A tryptophan is the only aromatic residue in a helical patch otherwise rich in leucine and arginine. This patch is the binding site on our target, a family 2 glycosyl transferase from Geodermatophilaceae, and its partner is a 63-residue minibinder.

Target sequence: MREPRVTVVIATRDRRASLLRTLARLGGDVPVVVVDNASTDGTAAAVRSAHPDVEVLELPANTGAVARTHGVRLARTPYVAFADDDSWWEPGALETAADLLDAHPEVAVVVGRVRMAADGREDAVTRKHRRALLGRSPAGPDVLSWPAFAAVVRRDAHLAVGGFSPLLFFGGEEHLLALDLATAGWQQVFTEDVVAWHGPAGPDRPTPTRWALQTRNDVLVDWLRRPLPVALAATGRLTRRAMREPAARRALAGLLRRLPAALRQRRPVPAGVEQRFATAQRPLAQSTS

Starting binder sequence: MSFRDYFRGLSEEDRIEAAKIILPDLEEALEYLKKSGDPGDEDFIKILEETISEIRSYLKSKE

This is the structural model for those sequences.
Amino acid sequence: MREPRVTVVIATRDRRASLLRTLARLGGDVPVVVVDNASTDGTAAAVRSAHPDVEVLELPANTGAVARTHGVRLARTPYVAFADDDSWWEPGALETAADLLDAHPEVAVVVGRVRMAADGREDAVTRKHRRALLGRSPAGPDVLSWPAFAAVVRRDAHLAVGGFSPLLFFGGEEHLLALDLATAGWQQVFTEDVVAWHGPAGPDRPTPTRWALQTRNDVLVDWLRRPLPVALAATGRLTRRAMREPAARRALAGLLRRLPAALRQRRPVPAGVEQRFATAQRPLAQSTS
Amino acid sequence: MSFRDYFRGLSEEDRIEAAKIILPDLEEALEYLKKSGDPGDEDFIKILEETISEIRSYLKSKE
């Protein structure tokens, strides 16, 4: 009988019912940390009542994705699996991910397949990872992006690079962390042998508010870590969209307010990491032959 | 907040380059939005005006 190697970390805000359903799916065999991003719907009390073995950290304010890093800090296992309040890991997946991480000490992130609970289909990110556009490490295809809820991370690697960024807050924040892990020399890999399920999905398209946050953050990552011409080009494109689209105006306003902080934290990645990231950012090619 | 504060992490040469590339795009966006006259854009127009004013002042100081 092994001691646990993986802790599940869930950040949540005002999603009490969904979180309780997700906790019931995870079962009792894995340590779980819930980080409550200042919910007002009774989330923390409900979790403690229904799941007394789950550790709950109540934050005094909404920290966005930084809540996940607070959970990583509390974890007492070498690995952390993230989950959303509407995602869960297939039985056996976390043991498989831990085996892969034990066998490959140079790997900081194992990302699994994402399957949608609504229809059982794999998501587009999984299909892109399978193409192995960045080549392969012994543990699997190399990646430089991944959804947090489908990732198992090496705890100490996550903390050593500083975890999720408070500047980005929420939306696309994994890109910055992936760049920082790669710059530190870590491998990040996809595997077919691990499955994460994503519960009832909302619309296929993001809301205007969600789109604005993701767009703002994509451009902030360019300013934080990518060559100046890339950041300038992305800023110009967003400015032109802002002439006609209210969500793009919101993204540009958010960018302009945060740009001084992004420049203070600016550390362009090495050229090799930039080349790989640019390759990973390309849209999926469509073939009709 | 001054333009220098916006770009504190860049060299002087890179600040001048960034300012010259960004400014015309912001000026075009401002002119377009003012012409349309939508009251919902007023807060964004103020942010653009302040940013443009700071960039222009910075570039003039480097002539």

Every structure and every effect on binding described here comes from a prediction model, not from the laboratory.

The tryptophan is W223. It and all other residues numbered above 200 belong to the target, while the low numbers belong to the binder, which meets the site with an N-terminal loop and two helices. Each variant is built on and compared with the template, meaning the best design so far.

Q: The binder's L26, in helix 1, only grazes T239 and L252. What happens with L26->H?

A: Predicted affinity falls, and the template keeps its leucine. The variant has no reliable bound pose, so there are no new contacts to inspect. A polar ring may be a poor substitute for a greasy side chain lying between binder and target.

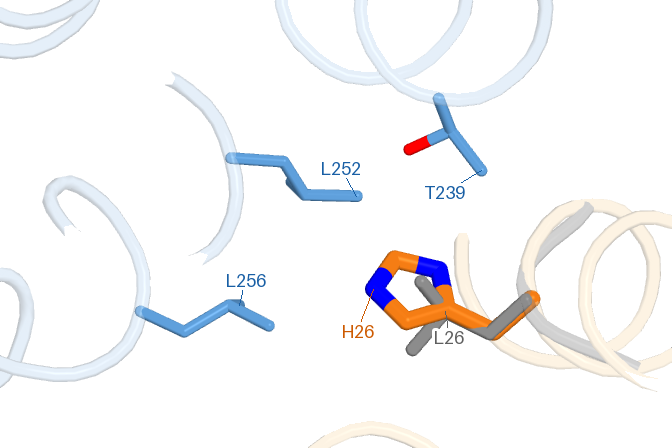
L26->H beside T239, L252 and L256, with the old side chain in gray, the new one in orange and target residues in blue. In every panel, a dashed line is a polar contact in that particular model; only those that persist from model to model count as bonds in the text.

Q: What about L26->G, which removes the side chain that brushes T239 and L252?

A: The calculation disfavors this too, and it is set aside. Again no trustworthy pose emerges. Glycine leaves a gap and makes a helix floppier, so the leucine may support the binder's own fold more than its light target contact suggests.

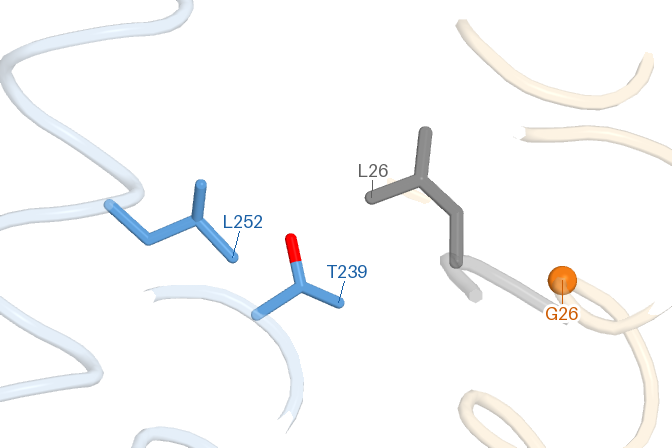
L26->G laid onto the template's pose, near T239 and L252.

Q: How does L26->P fare at that same light contact?

A: It is expected to be a weaker binder, and L26 stays. The model cannot place it with confidence. Proline lacks the amide hydrogen that a helix needs, but the simplest reading of all three swaps is that this position wants a sizeable, nonpolar, helix-friendly residue.

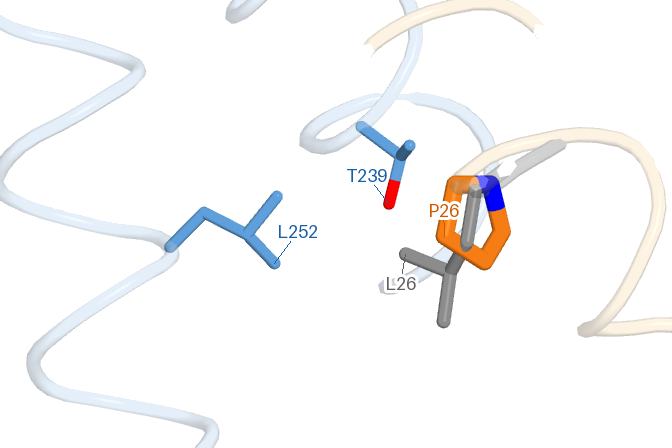
L26->P near T239 and L252.

Q: F3, in the loop, has no lasting target contact, while L33, in helix 1, rests against R249. What comes of F3->Y with L33->F?

A: The modelled interface improves, and both swaps enter the template. Y3 remains uninvolved with the target, but F33 reaches A242 and M243 as well as R249. Elsewhere, Y32 gains a hydrogen bond to the M243 backbone, and the binder's R8 no longer lies near the similarly charged R264. The larger ring plausibly fills this end of the site better, though neither swap is tested alone.

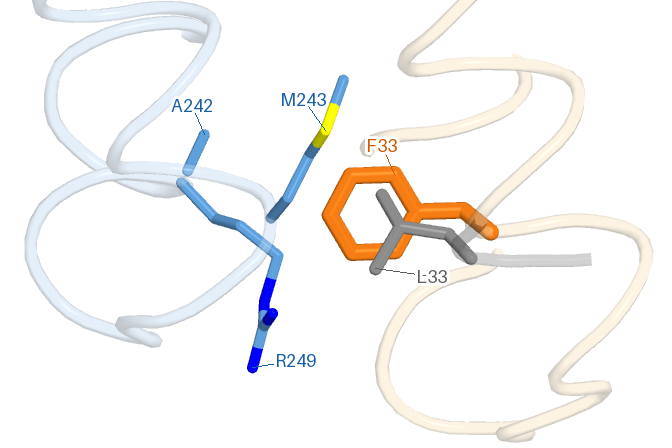
L33->F with A242, M243 and R249.

Q: F44, in helix 2, lies against R249, L252 and A253. What does F44->M do?

A: The swap is predicted to be harmful and is dropped. Methionine touches the same residues, yet L10 loses L263 and D41 no longer packs against R249. A flexible chain probably braces this spot less well than a flat, rigid ring.

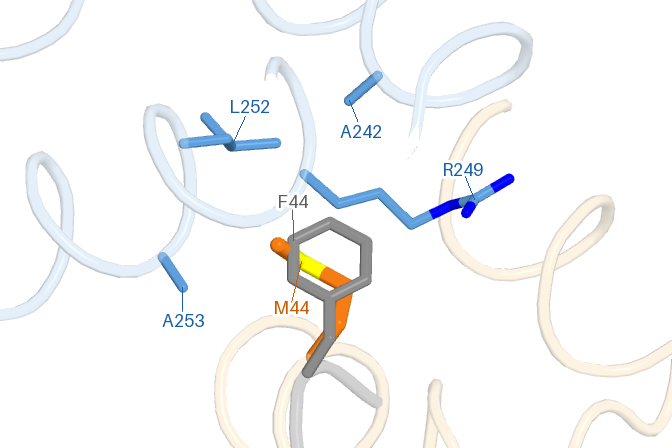
F44->M among A242, R249, L252 and A253.

Q: F33 now nestles against A242, M243 and R249. What if it gains a hydroxyl, through F33->Y?

A: Predicted affinity falls sharply, so the template retains F33. No dependable pose is found. Since both leucine and phenylalanine can be accommodated here, the likely trouble is a polar tip with neither room nor a hydrogen-bonding partner.

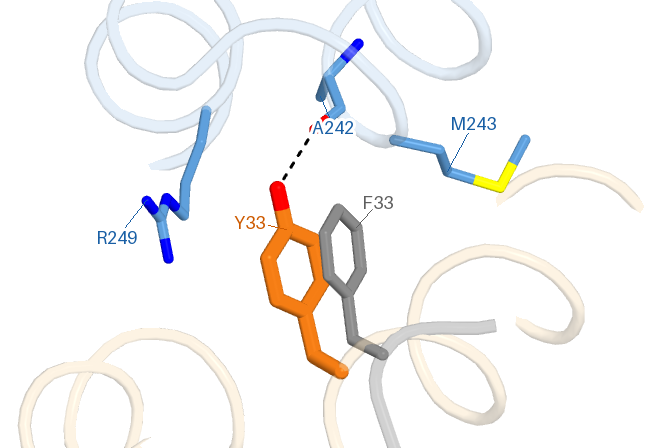
F33->Y beside A242, M243 and R249.

Q: I47, in helix 2, contacts A253, L256 and R257. How does its isomer compare, in I47->L?

A: This variant is expected to be a stronger binder and becomes the template. L47 has the same neighbours, so the contacts alone do not explain the gain. Leucine branches farther from the backbone, which generally suits a helix and may ease the fit.

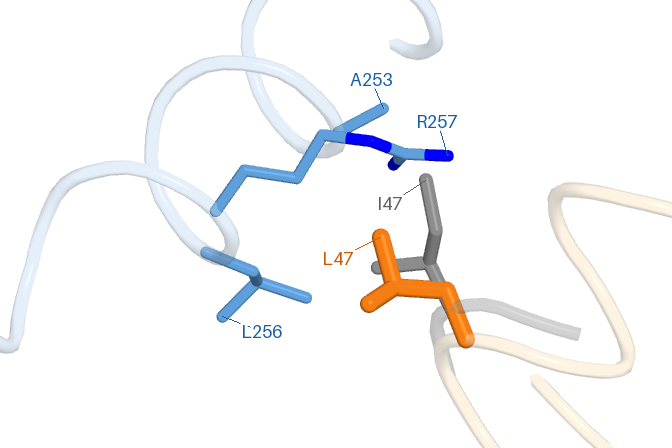
I47->L with A253, L256 and R257.

Q: S2, at the start of the loop, makes no consistent contact with the target. What does S2->G bring?

A: The prediction is essentially unchanged, and the template keeps serine. G2 is no more engaged than S2, as one might expect at a loose chain end.

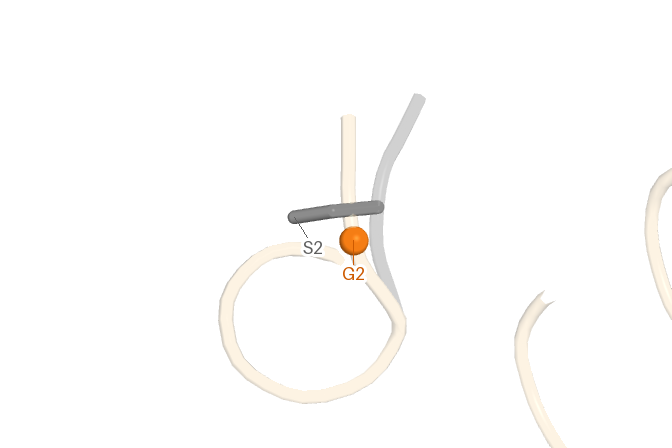
S2->G, with no target residue close enough to be drawn.

Q: In the loop, Y6 hydrogen-bonds to the L256 backbone and touches L256, L259 and P260, while F7 meets W223, L259 and L263. What follows from Y6->D with F7->L?

A: The modelled interface deteriorates, and both rings are retained. Neither D6 nor L7 holds a steady contact, and a new one between L10 and R266 evidently does not compensate. The aromatic pair seems to cover a nonpolar surface that these smaller residues leave bare, though we cannot divide the loss between the swaps.

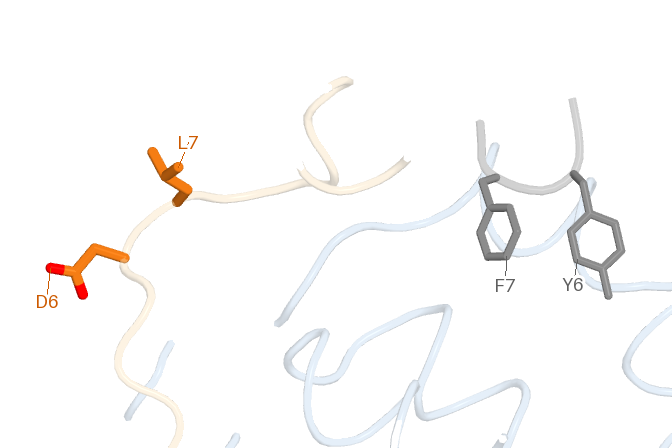
Y6->D and F7->L, with the old binder laid onto the new pose and no target residue close enough to be drawn.

Q: Y32, in helix 1, leans on M243 and hydrogen-bonds to its backbone. What is the effect of Y32->H?

A: The calculation favors it, and H32 is carried forward. Histidine preserves both the packing and the hydrogen bond. Its shorter ring may make that bond more comfortably, but the contacts offer no clear explanation.

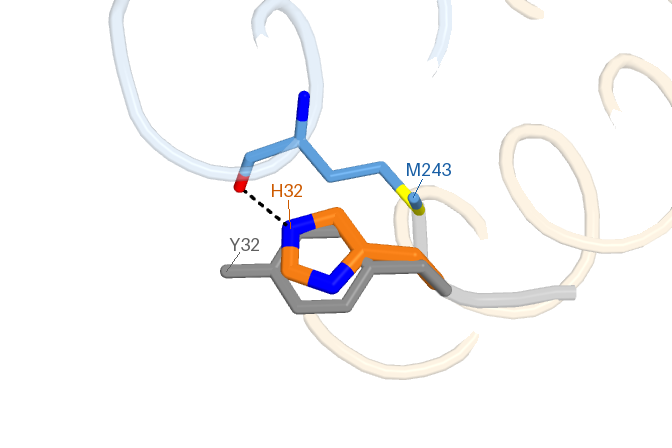
Y32->H next to M243.

Q: E28, in helix 1, touches M243, and F44 sits on R249, L252 and A253. What happens with E28->F and F44->Y together?

A: The variant is expected to be a much weaker binder, and neither swap is kept. It yields no convincing pose. The hydroxyl at 44 may intrude on a snug nonpolar contact, or the ring at 28 may crowd M243; this pairing cannot tell us which.

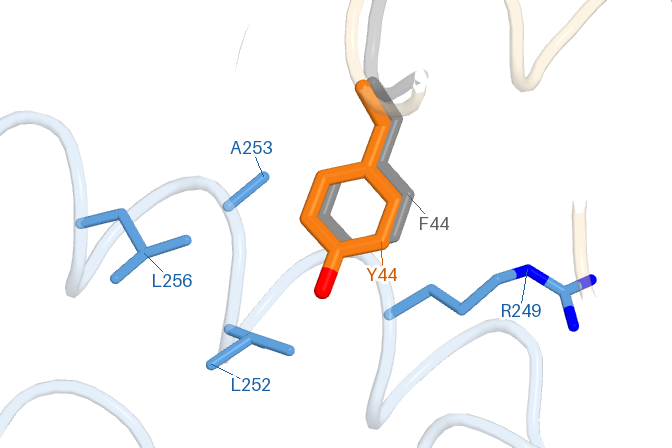
F44->Y near R249, L252, A253 and L256.

Q: L47 rests on A253, L256 and R257. How does L47->W do there?

A: It is predicted to be very harmful, and leucine remains. The bound arrangement becomes uncertain. A space that accepts isoleucine and leucine is probably too small for the double ring of tryptophan.

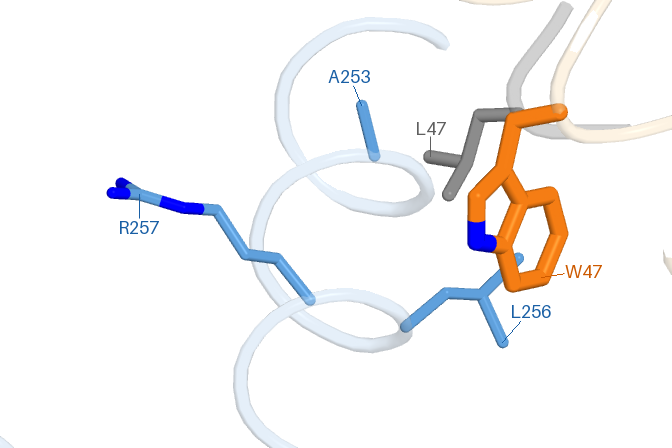
L47->W beside A253, L256 and R257.

Q: Neither S2 in the loop nor T51 in helix 2 has a stable target contact. What results from S2->G with T51->V?

A: Predicted affinity rises, and both swaps join the template. G2 still makes no steady contact and M1 lets go of P260, but V51 now touches L256. Because S2->G alone made no difference on an earlier template, valine is the likelier cause. It replaces threonine's hydroxyl with a methyl group, a better neighbour for leucine.

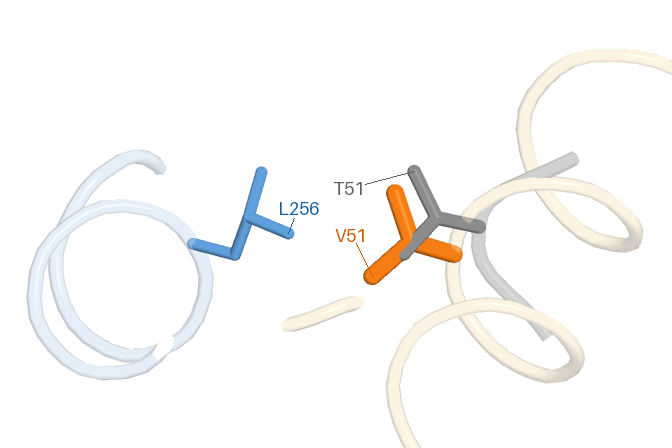
T51->V next to L256.

Q: I21, in helix 1, lies against L232. What about I21->T?

A: The swap is predicted to be helpful and is adopted. T21 still touches L232, and the binder's E17 gains a contact with L228. Perhaps the smaller side chain lets this part of the helix settle closer, with threonine's methyl group supplying enough nonpolar surface.

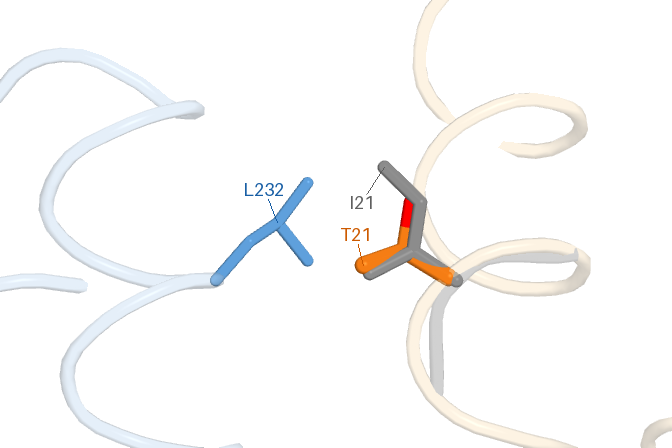
I21->T against L232.

Q: D25, in helix 1, touches T239 and forms a salt bridge with R240. What does D25->Y change?

A: Predicted affinity holds about level, so the template stays as it is. Y25 lies over G236 and T239, while the salt bridge disappears and I22 loses W223. Glycine leaves room for a ring, and the added packing may roughly offset those losses.

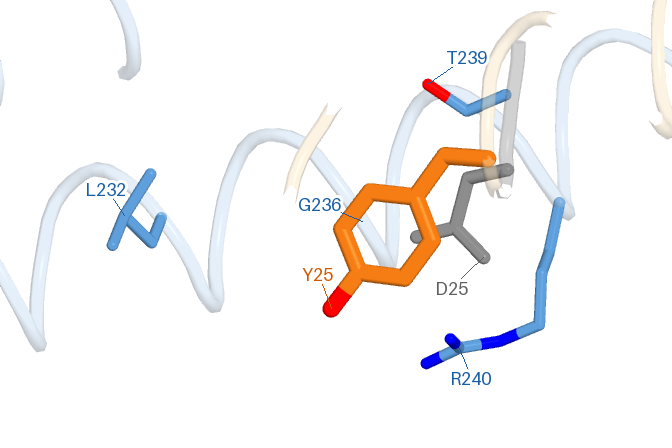
D25->Y with L232, G236, T239 and R240.

Q: D25 touches T239 and pairs with R240, and D41, in helix 2, forms a salt bridge with R249. What if D25->Y is combined with D41->N?

A: The calculation is about indifferent, and both aspartates stay. Y25 again covers G236 and T239, and N41 hydrogen-bonds to R249. At W223, F7 gains a contact as I22 loses one. A neutral hydrogen-bonding partner appears to serve R249 about as well as a charged one.

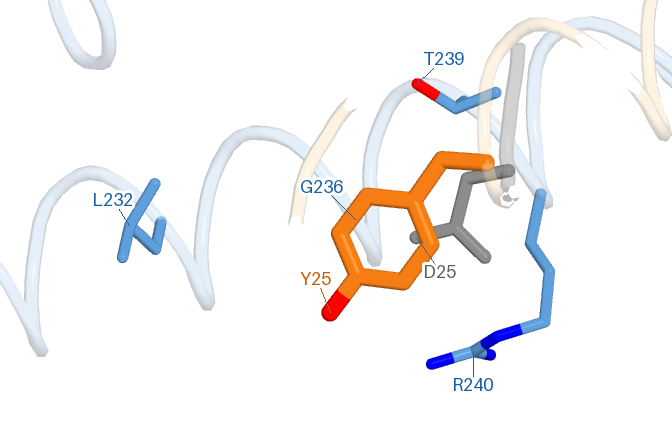
D25->Y, from the variant that also carries D41->N, with L232, G236, T239 and R240.

The best design overall is the template reached with I21->T, which also carries S2->G, F3->Y, Y32->H, L33->F, I47->L and T51->V. The calculation favors it strongly over the starting binder and models its interface with confidence. In this final model L26 touches L256, although the contact made earlier by V51 is not evident.

Final binder sequence: MGYRDYFRGLSEEDRIEAAKTILPDLEEALEHFKKSGDPGDEDFIKLLEEVISEIRSYLKSKE

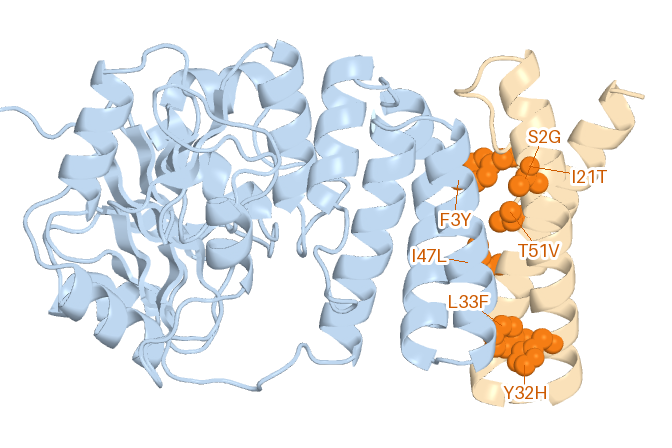
The final complex, with the target in pale blue, the binder in pale orange and side chains that differ from the start as orange spheres.

So what does this target want? The predictions favor well-fitted nonpolar side chains at the heart of the interface: leucine at 26, phenylalanine at 33 against M243 and R249, phenylalanine at 44 over R249, L252 and A253, and leucine at 47 beside L256. Valine at 51 probably helps. In the loop, they favor keeping the aromatic pair Y6 and F7 over L259, P260 and L263.

Along helix 1, I22 covers W223 and L232, while the predictions prefer the smaller threonine at 21 and, at 32, a histidine that hydrogen-bonds to the M243 backbone. Aspartates at 25 and 41 complement R240 and R249, but those salt bridges look replaceable when other contacts take over.

The predictions argue against histidine, glycine or proline at 26, a hydroxyl on the ring at 33, flexible methionine at 44 and the bulk of tryptophan at 47. They also disfavor giving up both loop rings, or combining phenylalanine at 28 with tyrosine at 44.